A tryptophan on a β-strand is the most distinctive residue of this site on a DUF35 domain-containing protein from a Deltaproteobacteria bacterium. The binder is an antibody Fv, numbered sequentially along each chain.

Target: MTGDRPEGDEPPAPEPVADRYYRGVISRVYYGSDSGTLRSEATGREYRFKFPFVEIVGPIPRVDGLREGMAVGFDLGWTSKGIRVTLIRVYD

Starting design: VH: QVQLVESGGGLVKPGGSLRLSCAASGFTISKALMSWVRQAPGKGLEWVGRIMNEAGEVTTDYAAPVKGRFTFSRDDSKNTLYLQMSSLKTEDTALYYCTTNDPYNRRAKNGFAYWGQGTLVTVSS VL: DIQMTQSPSSLSASVGDRVTITCRASQSIDLLLNWYQQKPGKAPKFLIYAANRLAGGVPSRFRGSGSGTDFTLTISSLQPEDFATYYCQQVLEFPLTFGQGTKVEIK

The two are predicted to dock like this:
Amino acid sequence: MTGDRPEGDEPPAPEPVADRYYRGVISRVYYGSDSGTLRSEATGREYRFKFPFVEIVGPIPRVDGLREGMAVGFDLGWTSKGIRVTLIRVYD
Amino acid sequence: QVQLVESGGGLVKPGGSLRLSCAASGFTISKALMSWVRQAPGKGLEWVGRIMNEAGEVTTDYAAPVKGRFTFSRDDSKNTLYLQMSSLKTEDTALYYCTTNDPYNRRAKNGFAYWGQGTLVTVSS
Amino acid sequence: DIQMTQSPSSLSASVGDRVTITCRASQSIDLLLNWYQQKPGKAPKFLIYAANRLAGGVPSRFRGSGSGTDFTLTISSLQPEDFATYYCQQVLEFPLTFGQGTKVEIK
Repeated sequence: MTGDRPEGDEPPAPEPVADRYYRGVISRVYYGSDSGTLRSEATGREYRFKFPFVEIVGPIPRVDGLREGMAVGFDLGWTSKGIRVTLIRVYD
Repeated sequence: QVQLVESGGGLVKPGGSLRLSCAASGFTISKALMSWVRQAPGKGLEWVGRIMNEAGEVTTDYAAPVKGRFTFSRDDSKNTLYLQMSSLKTEDTALYYCTTNDPYNRRAKNGFAYWGQGTLVTVSS
Repeated sequence: DIQMTQSPSSLSASVGDRVTITCRASQSIDLLLNWYQQKPGKAPKFLIYAANRLAGGVPSRFRGSGSGTDFTLTISSLQPEDFATYYCQQVLEFPLTFGQGTKVEIK
């Protein structure tokens, strides 16, 4: 029975279908080029972002409002350079 | 309602040329990643290439078997994608699908959400 | 280029069976894996994205799982309308590549 989990490890029932952000942590910010990287919580993979190709939403919607270690939501999207971060959600 | 309608398929001899069209409605093709995917009779799906806008620039990418022989273009005023094929080979025989992502769906935008019915290209002597 | 290998190439099953199809990537693709369903004479239908999220209108008996290089599509109780060919697709990098397909036939 592949896919079965012990009951104690099962996460809470997922919420109904909704548009949820991936979760990540800002790993680097390069303020001079308005760019940086974040690390996906789910997989540990690092992804790049760069203004103006990334949209930042939240209380400070600019790259200079980001800090290493900040927990964020994010989206990925196709670009000519491959998969990139296309949106960062800064939480309050 | 998103709709993709391919046309221009037919019978052509090896070495010949053919131009396929994909008329799109219900979305703006310049905002989407547009692709051609082909399927030889009885075979699986094979990505042919894509065309997209990025930072005001049109970019393309092609699968190795068709590089240098196939060219994508778009007429944004007609919301239509084109595939120009040249130097056709018998192994290019396939049903050619036009397909695209949903550029308005942030979560599912990295997938081919919409497909046309396909147009058949037969390359035979 | 990232090569995708599906297993099995075909299988026979009865209505009500649990069906499992696997897909292996030649290198890690994170969660960037889609599944498509194709019935004879029809265009492919978008089934699963990001390895485990159902596309709109897809019944809950379909489940995707896996990450990295090894992925699974499971149909928990096969229905008559599920007899089709299933394709995985990596979307990490161009060229985008599909598995060779798995044909699910009625036993």

That tryptophan, W78, starts out surrounded by heavy-chain L33, N101, N110 and F112 and light-chain V91, F94 and L96. All structures and binding effects here come from computational prediction, not laboratory measurement. Each trial is compared with the parent, the best design so far.

Trial 1 swaps M to A at heavy-chain position 52, which rests against target T79, and L to S at light-chain position 31, which has no stable contact. The pair scores far below the parent. No reliable pose emerges, so neither swap can be singled out.

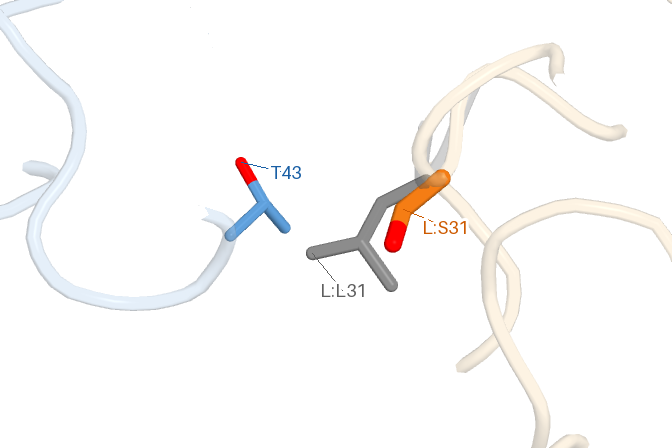
Light-chain L to S at position 31, overlaid on the parent's pose near T43, with the old side chain gray, the new one orange and the target blue. Throughout, dashed lines are the polar contacts of just the one model drawn; the text goes by what most predictions agree on, which may be fewer bonds.

Trial 2 swaps M to G at heavy-chain position 52 alone, replacing the CDR-H2 side chain against T79. It underperforms in silico. Glycine makes no lasting contact, the pose moves, and heavy-chain N101 leaves W78. Methionine's bulk probably helps seat this target loop.

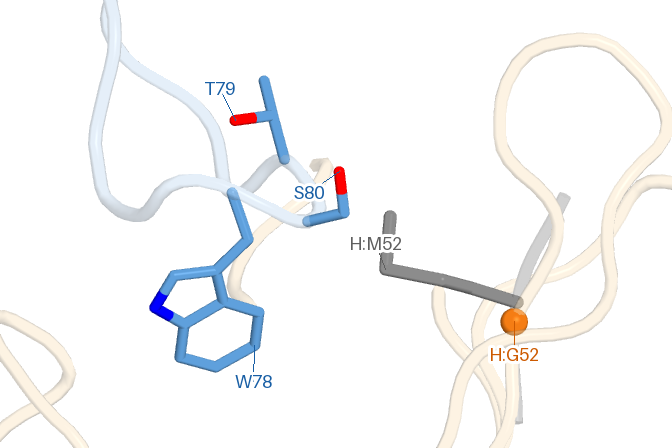
Heavy-chain M to G at position 52, with target W78, T79 and S80.

Trial 3 swaps K to Y at heavy-chain position 109, a CDR-H3 residue hydrogen-bonded to target T86. The predicted effect is negative. Tyrosine finds no steady partner, and neighboring N110 loses its bonds to the target backbone at L76 and W78. The ring may disturb how the loop lies along that strand.

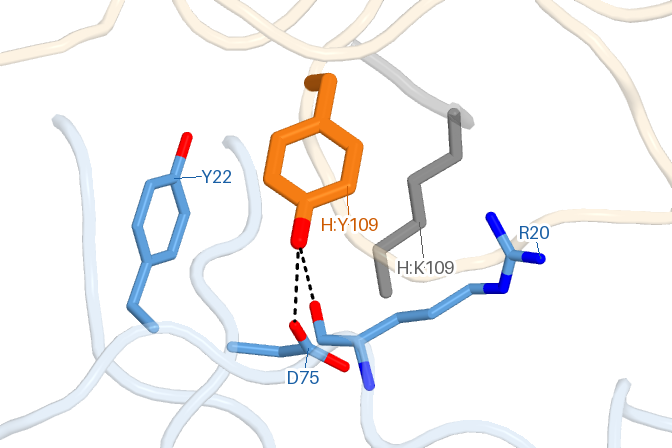
Heavy-chain K to Y at position 109, with target R20, Y22 and D75.

Trial 4 swaps N to K at heavy-chain position 110 and F to L at light-chain position 94. Both old residues touch W78, and the asparagine also touches G77 and bonds to the strand's backbone. This scores below the parent. L94 still meets W78, but K110 trades its strand contacts for a salt bridge with target D75 as the pose shifts. That may be a poor exchange, though the swaps are not separated.

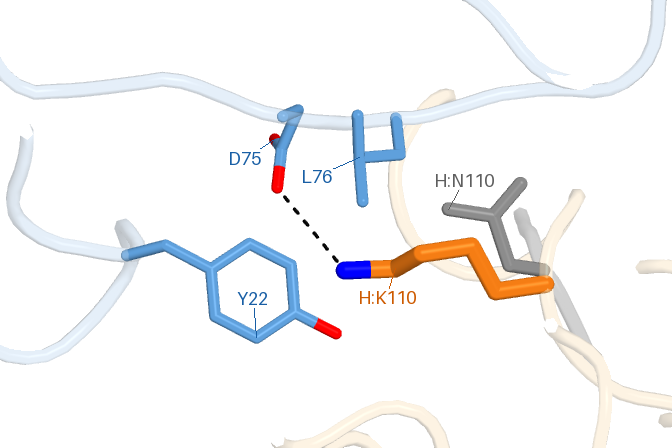
Heavy-chain N to K at position 110, with target Y22, D75 and L76.

Trial 5 swaps N to I at heavy-chain position 105, a CDR-H3 residue with no regular target contact. It outperforms the parent in silico and is carried forward. Isoleucine only grazes target E15, while the pose adjusts and light-chain R53 meets target R20. The contacts explain little, so an effect on loop shape is only a guess.

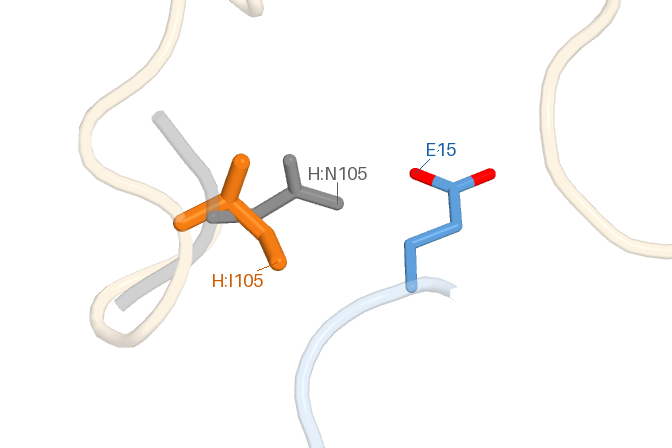
Heavy-chain N to I at position 105, with target E15.

Trial 6 swaps D to Y at light-chain position 30. This CDR-L1 aspartate hydrogen-bonds to target S40, T43 and Y47 and lies against R45. The predicted effect is strongly negative, and no dependable pose remains. A large neutral ring probably cannot replace a compact carboxylate among these hydroxyl groups.

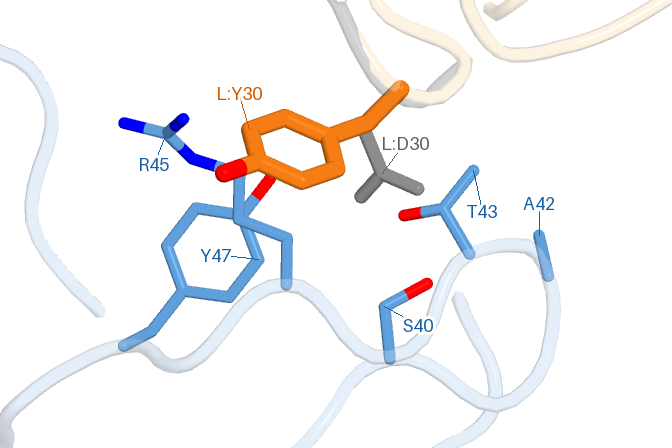
Light-chain D to Y at position 30, overlaid on the parent's pose with target S40, A42, T43, R45 and Y47.

Trial 7 swaps L to F at light-chain position 92, where CDR-L3 leans on target R45. The variant scores far below the parent. Phenylalanine reaches Y47 as well, but the pose moves, parting light-chain D30 from R45 and L32 from target I83. The extra bulk likely crowds its neighbors.

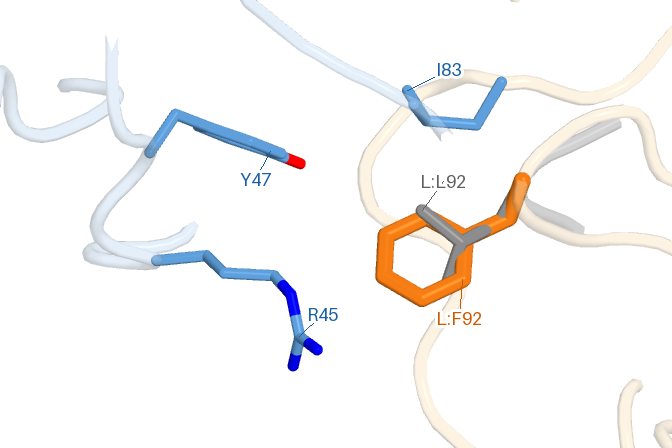
Light-chain L to F at position 92, with target R45, Y47 and I83.

Trial 8 makes two heavy-chain swaps: P to R at position 103, which has no consistent contact, and N to L at position 110, which touches W78 and bonds to the L76 backbone. Together they score above the parent and are kept. R103 finds no steady partner, L110 nestles against L76 and W78, and heavy-chain R106 regains a salt bridge with D75. Leucine plausibly suits this hydrophobic patch, but the credit belongs to the pair.

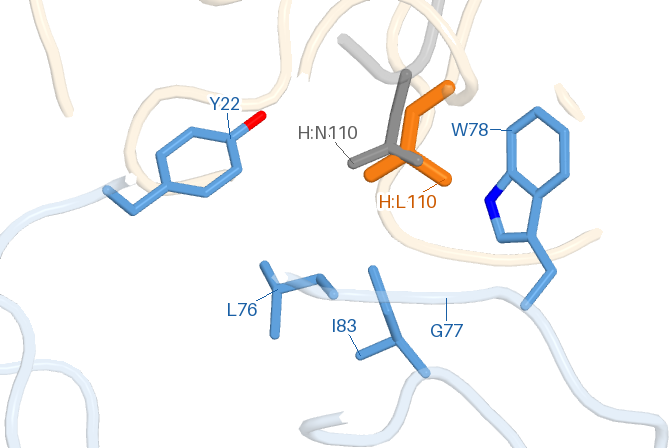
Heavy-chain N to L at position 110, with target Y22, L76, G77, W78 and I83.

Trial 9 swaps G to E at heavy-chain position 111, which brushes W78, and A to V at light-chain position 50, which sits against target Y22. The design underperforms badly in silico. Both contacts fade, and CDR-H3 lands differently, losing its salt bridges with D75. Either position may lack room for a larger side chain.

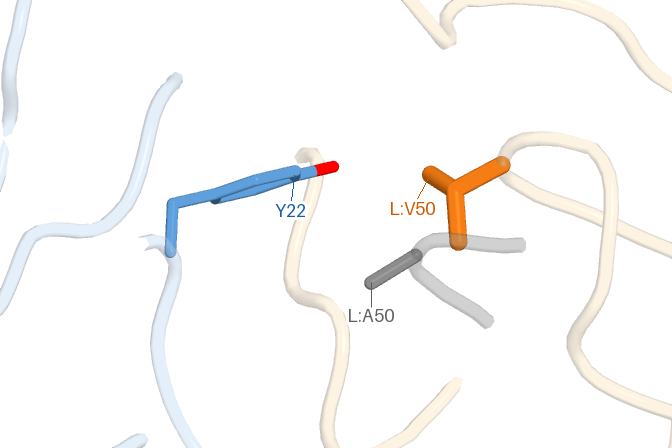
Light-chain A to V at position 50, with target Y22.

Trial 10 swaps L to E at heavy-chain position 33, the CDR-H1 residue against W78. The score falls far below the parent's. Glutamate hardly reaches the ring, the pose shifts, and heavy-chain M52 leaves T79. A charge is probably costly in this nonpolar pocket.

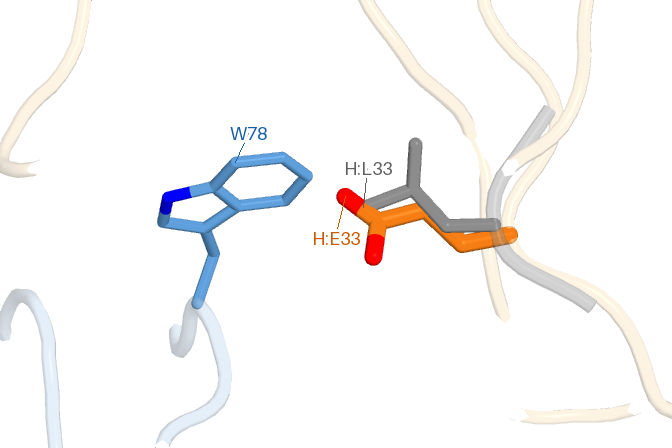
Heavy-chain L to E at position 33, with target W78.

Trial 11 swaps D to E at light-chain position 30, the residue bonded to S40, T43 and Y47. The predicted effect is strongly negative. Glutamate keeps the Y47 bond and forms a salt bridge with R45, but loses the bonds to S40 and T43. With the tyrosine result, this suggests that aspartate's exact reach matters and charge alone is not enough.

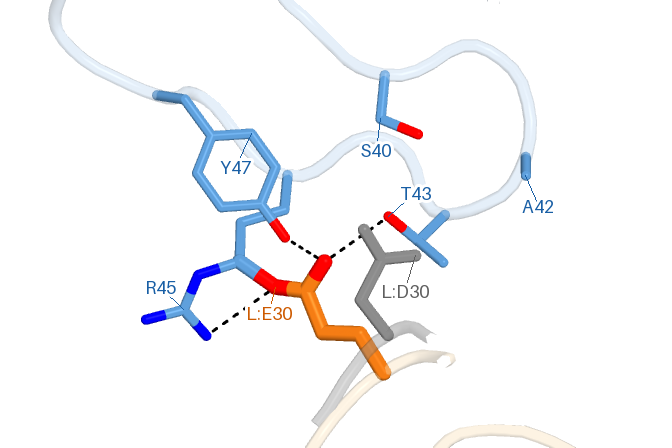
Light-chain D to E at position 30, with target S40, A42, T43, R45 and Y47.

Trial 12 swaps R to K at heavy-chain position 107, which lies along target R20, Y21 and Y22 and bonds to the D19 backbone. It scores about level with the parent, which is retained. Lysine covers the same residues and bonds to the Y21 backbone instead, so either long, positive side chain seems to serve.

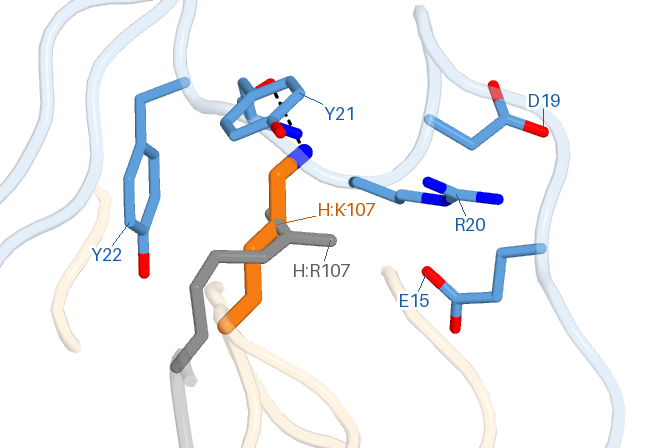
Heavy-chain R to K at position 107, with target E15, D19, R20, Y21 and Y22.

Trial 13 swaps L to M at heavy-chain position 33 and L to Y at light-chain position 96, both touching W78. In silico, the pair underperforms. Both new residues still meet the tryptophan, but light-chain F94 loses it. The pocket may be overfilled, though it is unclear by which swap.

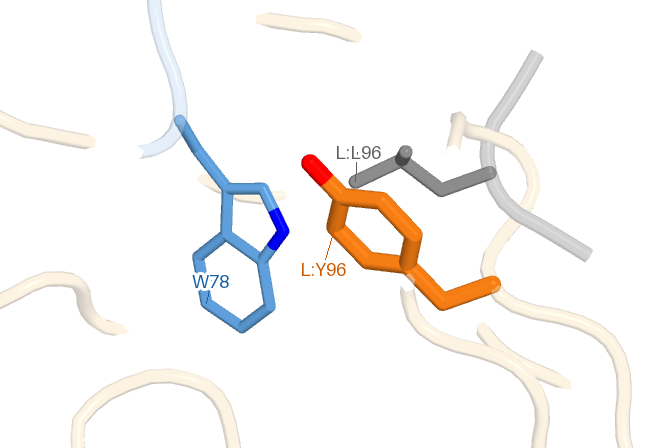
Light-chain L to Y at position 96, with target W78.

Trial 14 swaps R to K at heavy-chain position 106, which touches Y21 and forms a salt bridge with D75, and Y to P at light-chain position 49, a framework residue skimming E15. The result scores below the parent. Neither replacement holds a target contact. Losing Y21 could matter, as could a proline distorting the framework beside CDR-L2.

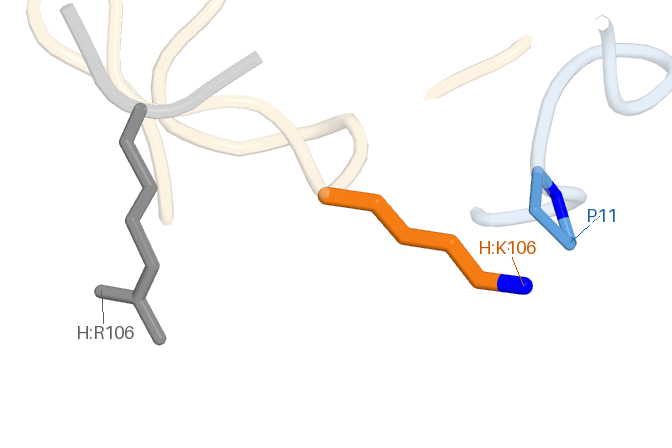
Heavy-chain R to K at position 106, with target P11.

Trial 15 makes two heavy-chain swaps: L to V at position 33, against W78, and R to P at position 106, against Y21 and D75. The predicted effect is positive, and this becomes the parent. V33 keeps W78 and P106 keeps Y21, while heavy-chain R107 gains a salt bridge with E15 and backbone bonds to R20 and Y21. The bridge from position 106 to D75 is therefore dispensable here. Proline may hold the loop in a useful shape, although valine's share is unknown.

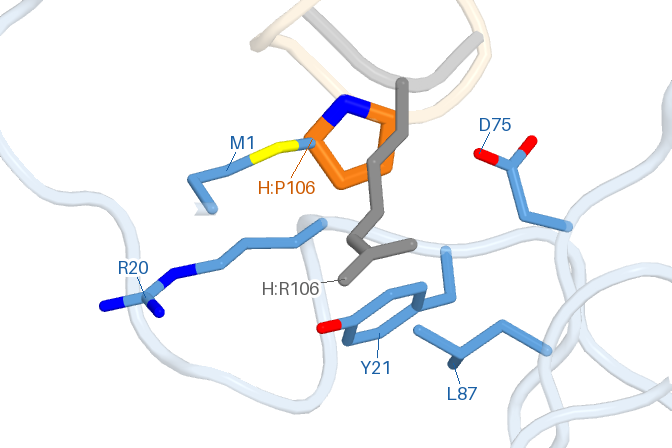
Heavy-chain R to P at position 106, with target M1, R20, Y21, D75 and L87.

Trial 16 swaps R to P at heavy-chain position 103, lightly touching target M1, and I to D at heavy-chain position 105, now without a steady contact. These underperform the parent in silico. Neither new residue engages the target, and in the shifted pose P106 leaves Y21 and R107 leaves E15. One or both swaps probably act through loop shape.

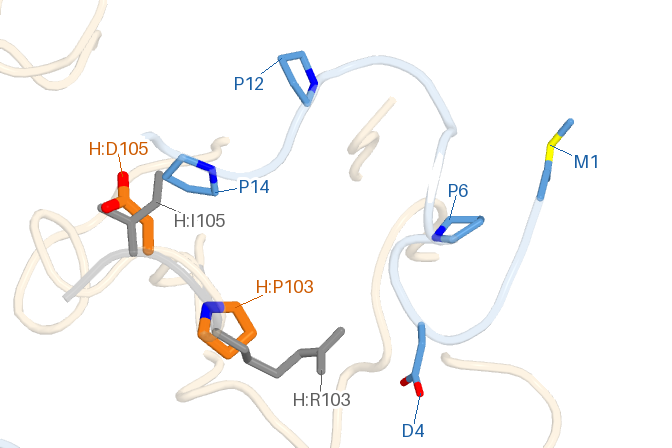
Heavy-chain R to P at position 103 and I to D at position 105, with target M1, D4, P6, P12 and P14.

Trial 17 swaps I to P at heavy-chain position 105 alone, where isoleucine has no lasting contact. The predicted effect is negative. Proline makes none either, P106 again loses Y21, and R107 trades E15 for D75. Position 105 seems to influence where its neighbors land.

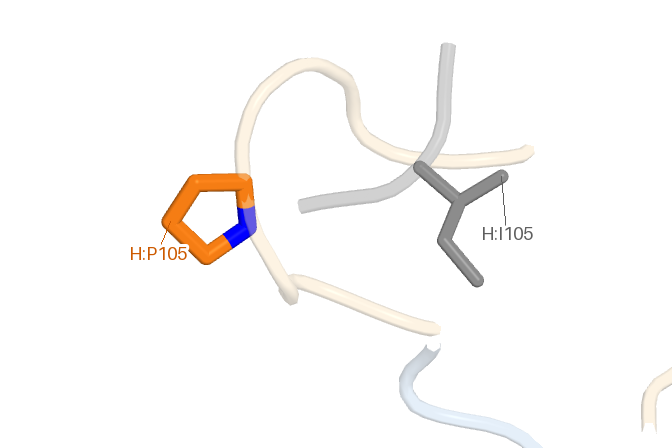
Heavy-chain I to P at position 105, with no target residue close enough to draw.

The best design overall comes from trial 15 and scores far above the start, with a confidently predicted interface. Its swaps are all heavy-chain: V33, R103, I105, P106 and L110.

Final design: VH: QVQLVESGGGLVKPGGSLRLSCAASGFTISKAVMSWVRQAPGKGLEWVGRIMNEAGEVTTDYAAPVKGRFTFSRDDSKNTLYLQMSSLKTEDTALYYCTTNDRYIPRAKLGFAYWGQGTLVTVSS VL: DIQMTQSPSSLSASVGDRVTITCRASQSIDLLLNWYQQKPGKAPKFLIYAANRLAGGVPSRFRGSGSGTDFTLTISSLQPEDFATYYCQQVLEFPLTFGQGTKVEIK

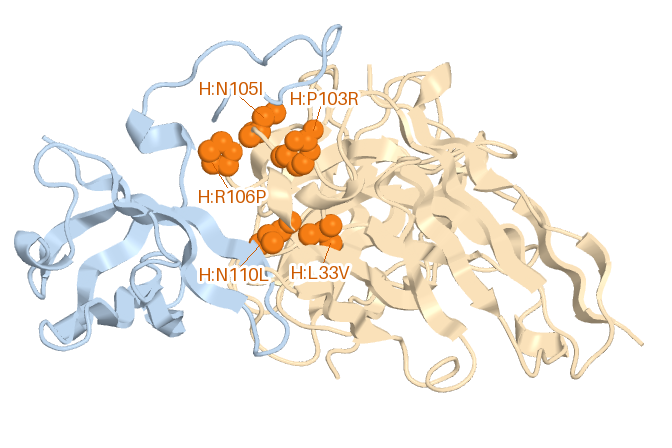
The final complex, with the target pale blue, the binder pale orange and the changed side chains as orange spheres.

For this target, the predictions favor a snug, nonpolar pocket around W78, lined by heavy-chain V33, M52 and L110 and light-chain V91, F94 and L96. Heavy-chain E54 hydrogen-bonds to S80 beside it, though that position is untested. The polar patch of S40, T43, R45 and Y47 favors aspartate at light-chain position 30, with leucine at 92. The stretch from D19 to Y22 suits a long, positive side chain at heavy-chain position 107, apparently supported by I105 and P106.

The predictions argue against a negative charge at heavy-chain position 33, removing the side chain at 52, tyrosine at 109 and proline at 105. They also disfavor extra length or bulk at light-chain positions 30 and 92, even when it adds a salt bridge or a new contact.